Client: The target is a DUF86 domain-containing protein from Rufibacter, and the binder is a nanobody of 119 residues.
Target sequence: MRNKQGDVQRLQHIADAISDIEAFTKGVTFDSFSSNRMMVLACVKCFEIIGEAAGHLSEETKAEYTSIDWRNVKAFRNLMVHEYFKVSDRLVWQIIESNLPDLKRVVAKAIAALNTNLD
Starting nanobody: QVQLVESGGGLVQAGGSLRLSCAASGSSISDSDMGWYRQAPGKQRELVATILGADIIIYADSVKGRFTISRDNAKNTVYLQMNSLKPEDTAVYYCRHILYVDGAYHYYWGQGTQVTVSS

Co-folded model of the target and the binder:
């Protein structure tokens, strides 16, 4: 059983990967993104990190932050497979635009809560 | 151990509809990456539709607005509703399941079901 103490590290890995995606895509349009294979693959690797870390979060932490559908976040690790089949840079971009802002906010809140030593 | 069985293919007139089913056994399809691919004679296998996680869905441009992918977790089955069928949709349709286990991707394919659209 994974405990809440390990969740801080997992959440920090997610936060760092989000920060990297934001840095890579700052000021970038979709046309520029889809034309830059290195940027796409870098973002996909970050999503793999996010999905793997989310898959190891405790059920306690996931139950506390239900505004995020953690099933979708866990599935982000599979985006490399979609790049292997060259399915859609549009999917990766859609996730950056639609899912990342709320995830960032929830992860920051969760880290802050765990670091306050409420126990 | 994981098996995927497609059904629902057949011969249909242009403009008609078919519903494909993919029954999975040996693994739960809940929160997994499930998809439909097709291969016409002499062509490469191509993506038709996929579900990532709980409800992130992507379609190939050629089928958007005409095809709908869905999942019934209770029946461990994924569906492809195909409307407004065209002769160009004639192909063998394959179900695909991806599992990420111990840092590695495992790919499972069904045997395929033939769809033939007559003009």
What does the binding site look like?

Consultant: It is mostly helical. The starting nanobody lies over a mixed surface: greasy residues (Ala75, Leu79, Val81, Val87, Leu91), two basic ones (Arg71, Arg77), polar Asn72 and Asn78, and His82, with acidic Asp69 at the edge. CDR2 reaches Arg71, Asn72, Ala75, Leu79, His82 and Leu91, while CDR3 covers Arg77, Asn78 and Val81. In CDR1, the binder's Asp31 forms a salt bridge with target Arg71. Numbering is sequential along each chain, not an antibody scheme.

Client: How are the mutations judged?

Consultant: Structures and outcomes alike are computed, not measured: each effect comes from comparing how a structure prediction model rates the interfaces. A mutation is carried forward only if it beats the running best.

Client: Trial 1 is D33R, in CDR1. What happens when that acid becomes a long base?

Consultant: D33R is expected to be a weaker binder, so the start remains the running best. Asp33 hydrogen-bonds to target His82. The model finds no reliable placement for the arginine variant, so its new contacts can't be read. A likely reason is that arginine cannot replace the acid as a partner for the histidine.

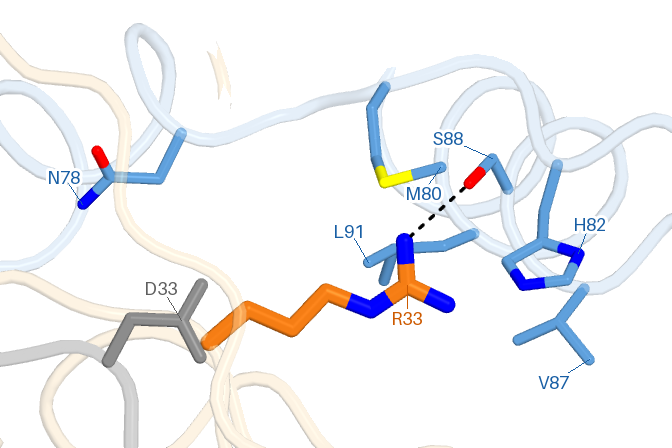
D33R in CDR1, with the old side chain gray, the new one orange and target residues blue, including Asn78, His82 and Leu91. Each close-up shows one of several predicted models, with close polar atoms joined by dashes; the text follows the consensus of the predictions, so the two can differ.

Client: Trial 2 is I98V, a small trim in CDR3. Does one carbon matter?

Consultant: I98V ranks level with the running best and is not carried forward. Ile98 rests against target Val81, and Val98 does the same. Both side chains are greasy and similar in size, which probably explains the tie.

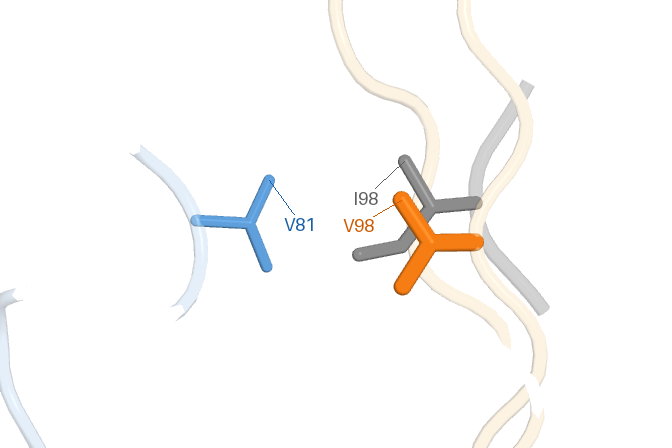
I98V in CDR3, beside target Val81.

Client: Trial 3 is I58A, which cuts back a larger side chain in CDR2. What does that do?

Consultant: No real change is predicted for I58A, and the running best stands. Ile58 touches target Leu91, and the much smaller Ala58 still does. Isoleucine's extra bulk apparently contributes little here.

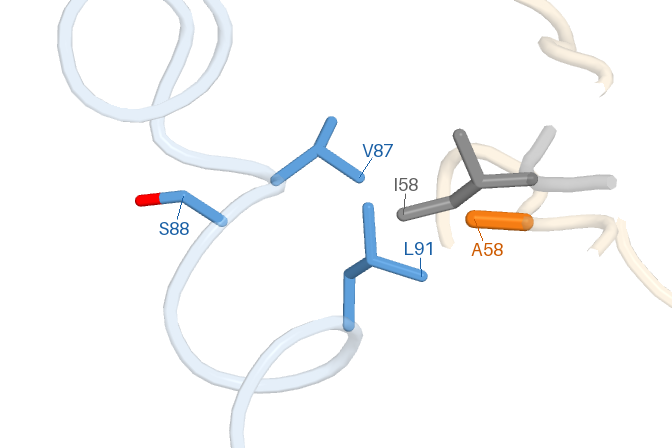
I58A in CDR2, near target Val87, Ser88 and Leu91.

Client: Trial 4 is I56E, also in CDR2. Can a charge stand in for isoleucine?

Consultant: I56E is a poorer predicted binder, so Ile56 stays. Ile56 lies against target Asn72; with Glu56 the predicted pose is too uncertain to say what replaces that contact. The probable cost is giving up a greasy side chain for a charged one.

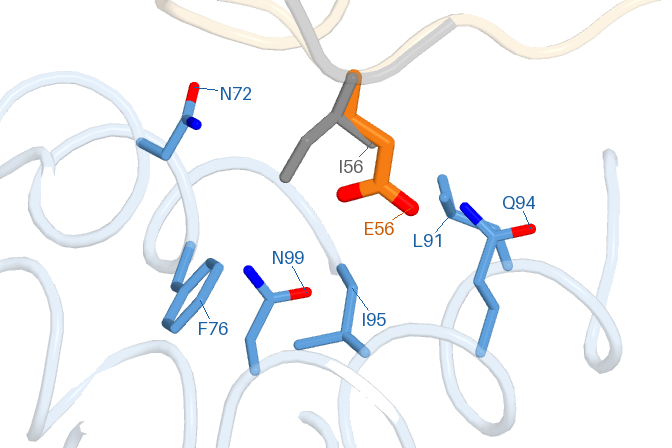
I56E laid onto the earlier design's pose, near target Asn72, Phe76, Leu91, Gln94, Ile95 and Asn99.

Client: Trial 5 is D55G, which removes a side chain altogether. What was Asp55 doing?

Consultant: D55G ranks far worse, and the running best keeps Asp55. That residue hydrogen-bonds to target Asn72 through both its backbone and its side chain, although its charge sits close to target Asp69, which is also negative. Glycine has no side chain to offer Asn72, a plausible cause of the large drop, but the variant's pose is itself unreliable.

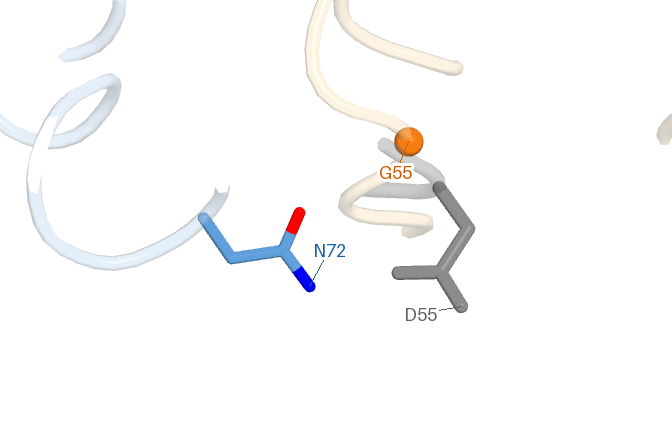
D55G in CDR2, beside target Asn72.

Client: Trial 6 is L52E. What surrounds that leucine?

Consultant: L52E is predicted to destabilize the complex heavily, and it is dropped. Leu52 nestles against target Ala75 and Leu79, both greasy. Glutamate would put a charge there, which likely accounts for the loss, though the model gives no dependable picture of the variant.

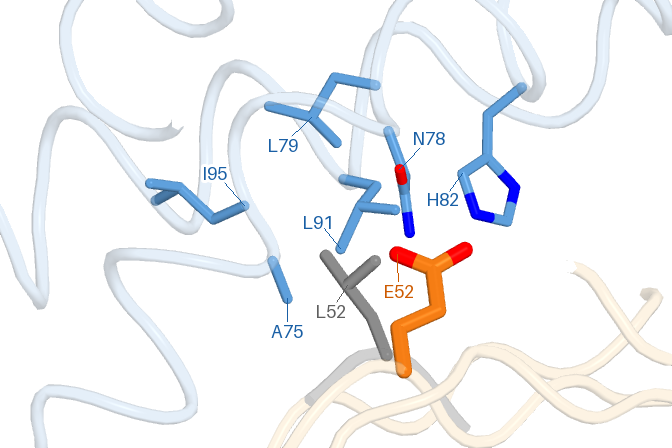
L52E laid onto the earlier design's pose, near target Ala75, Asn78, Leu79, His82, Leu91 and Ile95.

Client: Trial 7 is Y100R, back in CDR3. How does arginine fare there?

Consultant: Y100R is expected to be a weaker binder, and Tyr100 is retained. The tyrosine stacks its bulk on target Arg77. Arginine would bring a second positive charge to that spot, so repulsion is a reasonable guess, but the variant's own contacts remain unresolved.

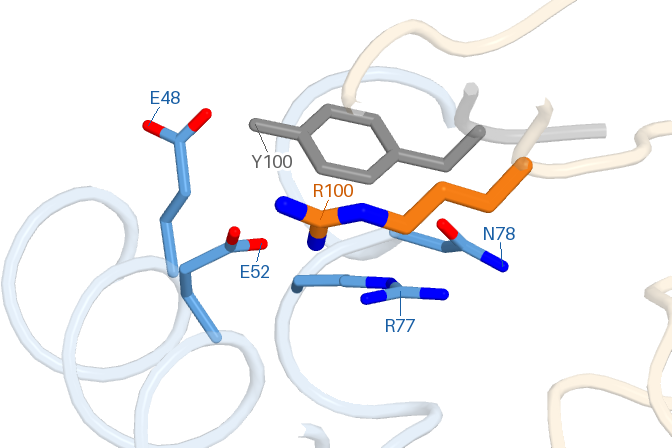
Y100R laid onto the earlier design's pose, near target Glu48, Glu52, Arg77 and Asn78.

Client: Trial 8 is Y105E, at another CDR3 tyrosine. What does the acid do?

Consultant: Y105E ranks worse, leaving the running best as it was. Tyr105's side chain hydrogen-bonds to the backbone of target Arg77 and also covers Asn78 and Val81. Glutamate lacks the aromatic ring that can cover those residues, a likely part of the loss. No trustworthy pose shows what it does instead.

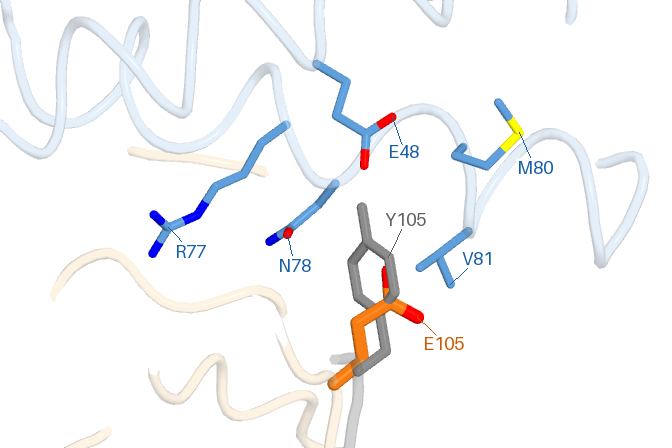
Y105E laid onto the earlier design's pose, near target Glu48, Arg77, Asn78, Met80 and Val81.

Client: Trial 9 is Y105R, the same position with the opposite charge. Does the sign matter?

Consultant: Y105R comes out about even, so Tyr105 stays by default. Arg105 keeps the side-chain hydrogen bond to the backbone of target Arg77 and adds a salt bridge with target Glu48, but loses the contacts with Asn78 and Val81. The new charge pairing probably offsets the lost packing. It also suggests why glutamate does worse here: it would share Glu48's negative charge.

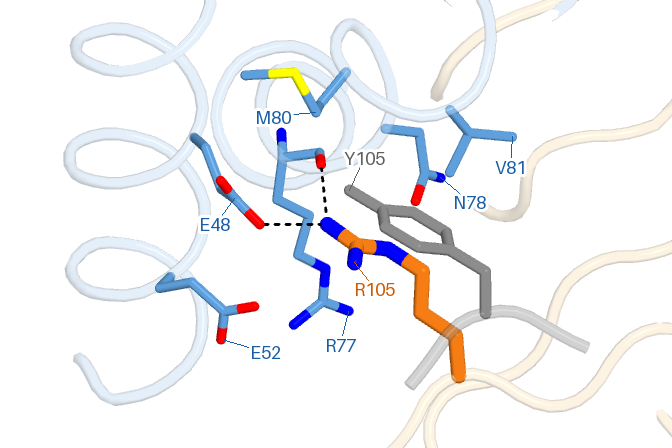
Y105R in CDR3, near target Glu48, Glu52, Arg77, Asn78, Met80 and Val81.

Client: Trial 10 is I57K. Ile57 has no steady contact with the target, so can changing it matter?

Consultant: I57K is a better predicted binder and becomes the running best. Lys57 itself only grazes target Leu91. Around it, Ile56 gains contact with target Phe76 and Leu91, and Ile58 with His82, while Ile98 loses Val81 and Tyr105 loses Asn78. Those mixed shifts do not clearly explain the gain.

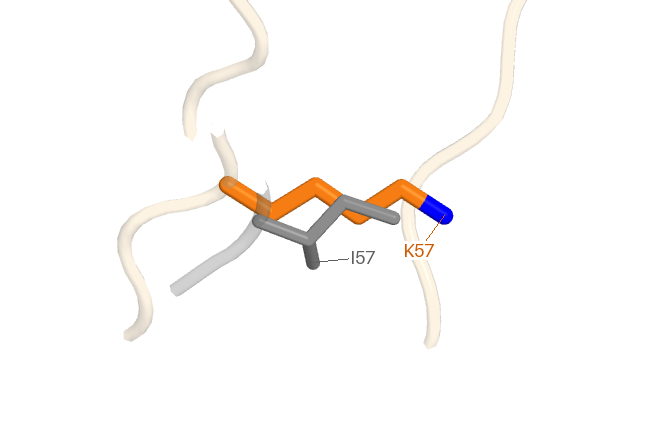
I57K in CDR2, with no target residue close enough to be drawn.

Client: Trial 11 adds I58F to the I57K design. What does an aromatic do at position 58?

Consultant: I58F is predicted to stabilize the complex further, and it is carried forward. Ile58 touches target His82, Val87 and Leu91; Phe58 instead covers Arg90 and Leu91. Elsewhere, Lys57's backbone now hydrogen-bonds to target Gln94, and Ile98 and Tyr105 regain Val81 and Asn78. Against that, Ile56 loses Leu91 and Tyr100 loses a hydrogen bond to Glu52. The broad, greasy ring probably suits Leu91 and the flank of Arg90.

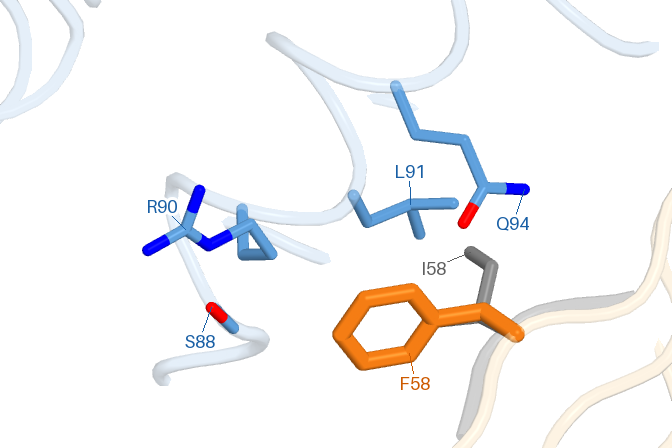
I58F, with the old binder laid onto the new pose, near target Ser88, Arg90, Leu91 and Gln94.

Client: Trial 12 is A54F, again in CDR2. Is there room for a ring there too?

Consultant: A54F ranks far worse, so Ala54 remains. The small alanine sits on target Arg71 while its backbone hydrogen-bonds to Asn72. Phenylalanine may simply be too large for this spot, but the model is unsure where it goes.

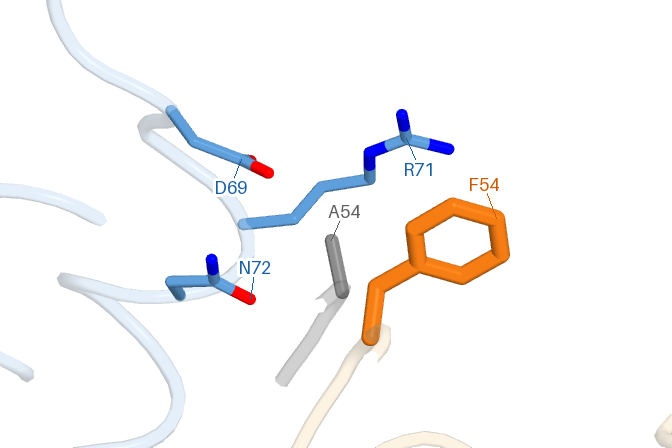
A54F in CDR2, near target Asp69, Arg71 and Asn72.

Client: Trial 13 is D55N, which removes the charge but keeps a similar shape. What does that test?

Consultant: D55N is neither a better nor a poorer predicted binder, and the running best keeps Asp55. Asn55 retains both hydrogen bonds to target Asn72, from backbone and side chain, and no longer sets a negative charge near Asp69. Easing that repulsion appears to bring little, whereas a polar side chain of this size still serves Asn72.

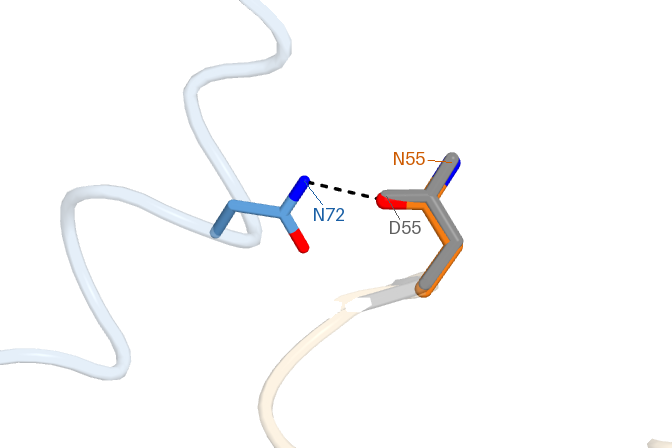
D55N in CDR2, beside target Asn72.

Client: Trial 14 is T50L, at the start of CDR2. What does Thr50 touch?

Consultant: T50L is expected to be a stronger binder and joins I57K and I58F in the running best. Thr50 only skims target His82, while Leu50 makes firm contact with it. The larger, greasier side chain probably fills space that threonine leaves open.

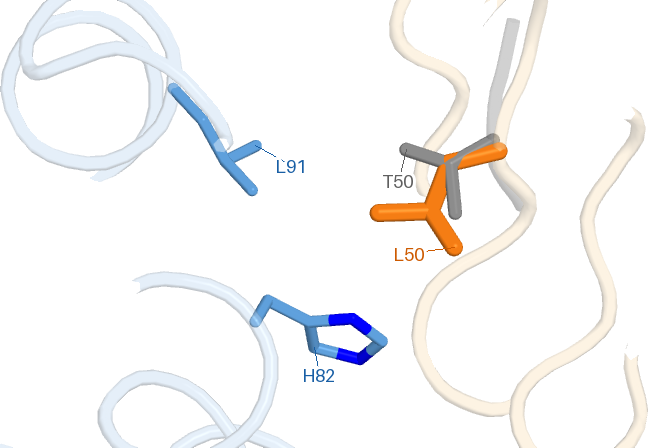
T50L in CDR2, near target His82 and Leu91.

Client: Trial 15 tries A54F again, now alongside Leu50. Does the new background change the answer?

Consultant: A54F again ranks far worse, and it is left out. This time the contacts can be read. Phe54 touches target Asp69 and Arg71 and keeps the backbone hydrogen bond to Asn72, but the binder's Asp31 loses its salt bridge with Arg71. The bulky ring seems to gain its contact at that salt bridge's expense.

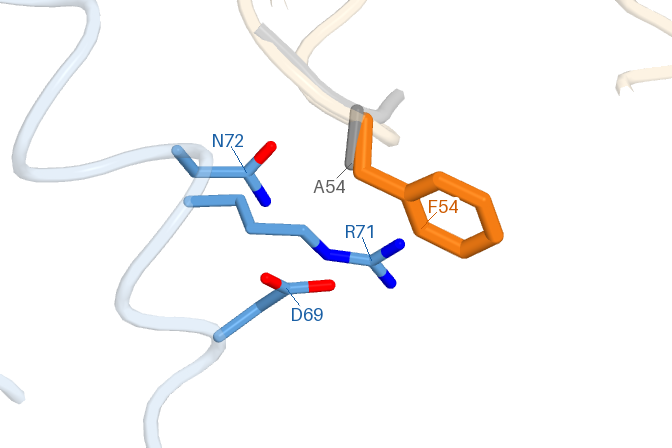
A54F on the Leu50 background, near target Asp69, Arg71 and Asn72.

Client: Trial 16 is D55L, with a similar-sized but greasy side chain. Can it replace the aspartate?

Consultant: D55L is predicted to destabilize the complex badly, so Asp55 stays. Leu55 keeps only the backbone hydrogen bond to target Asn72; the side-chain one disappears. Leucine cannot form it, which fits the outcomes for glycine and asparagine at this position.

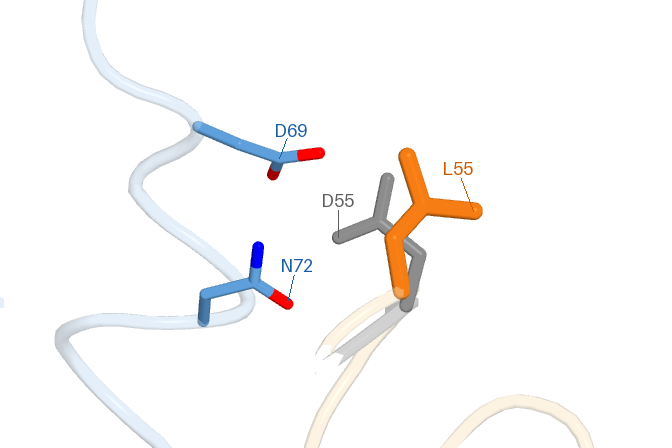
D55L in CDR2, near target Asp69 and Asn72.

Client: Trial 17 is L52K. Does a long, flexible base do any better than the acid did?

Consultant: L52K ranks far worse, and Leu52 is kept. On paper Lys52 gains: its side chain hydrogen-bonds to Asn78 and to the backbone of Ala75, and it touches Ala75, Leu79 and Leu91. But CDR1 suffers, as Asp31 loses Arg71 entirely and Asp33 loses its packing on Asn78. A charge among greasy residues is also a likely cost, as with glutamate.

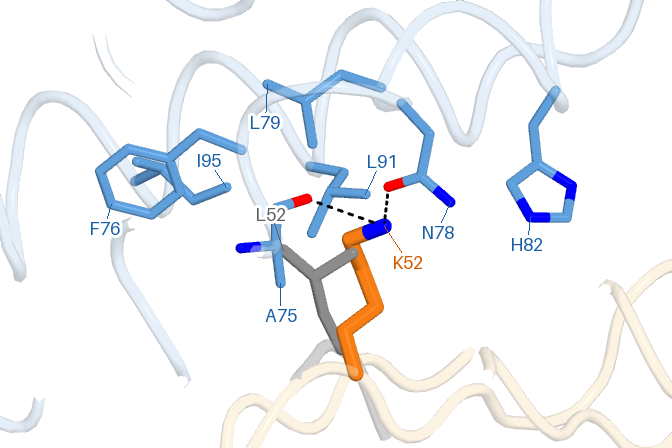
L52K in CDR2, near target Ala75, Phe76, Asn78, Leu79, His82, Leu91 and Ile95.

Client: Trial 18 is I56K. What does lysine find at position 56?

Consultant: I56K is a much poorer predicted binder, and the running best is unchanged. Lys56 still touches target Asn72 and hydrogen-bonds to Ser98 and Asn99, but it gives up Phe76. The new polar contacts evidently do not make up for losing isoleucine's greasy one.

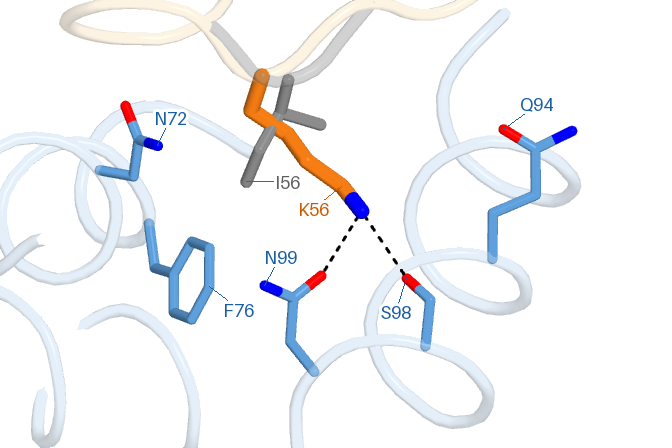
I56K in CDR2, near target Asn72, Phe76, Gln94, Ser98 and Asn99.

Client: That was the last trial. Which design comes out on top?

Consultant: The one carrying T50L, I57K and I58F, which ranks far better than the start and has a confidently predicted interface.
Final nanobody: QVQLVESGGGLVQAGGSLRLSCAASGSSISDSDMGWYRQAPGKQRELVALILGADIKFYADSVKGRFTISRDNAKNTVYLQMNSLKPEDTAVYYCRHILYVDGAYHYYWGQGTQVTVSS

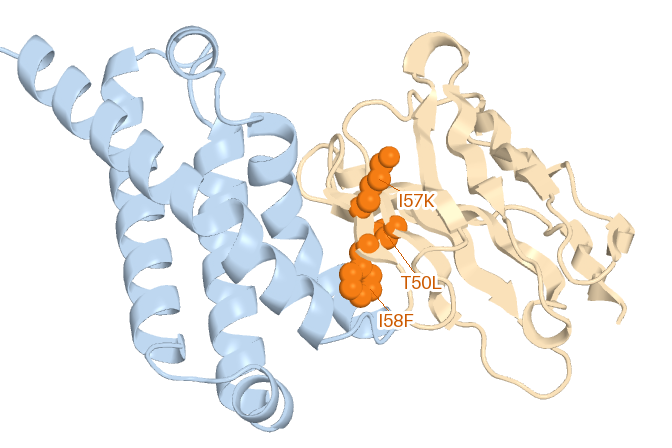
The whole final complex, target pale blue and binder pale orange, with the changed side chains as orange spheres.

Client: What does this target want from a binder?

Consultant: The predictions favor a CDR2 that is greasy where it meets greasy residues and polar where it meets Asn72. Position 52 needs an uncharged, greasy side chain against Ala75, and position 56 needs one against Phe76; either charge hurts at both. Position 50 favors leucine over threonine, against His82. Position 58 tolerates alanine, but phenylalanine over Arg90 and Leu91 does better, at least beside Lys57. Lysine at 57 helps for reasons the contacts leave open.

Position 55 needs a side chain that can hydrogen-bond to Asn72: aspartate and asparagine serve equally, glycine and leucine fail. Position 54 should stay small, leaving Arg71 free for Asp31. In CDR1, aspartate at 33 suits His82 better than arginine. In CDR3, tyrosine at 100 suits Arg77, where arginine does not; position 105 accepts tyrosine or arginine but not glutamate; and position 98 needs only a modest greasy side chain against Val81. Above all, avoid judging a mutation by the contacts it adds: L52K and I56K both gain hydrogen bonds and still rank far worse.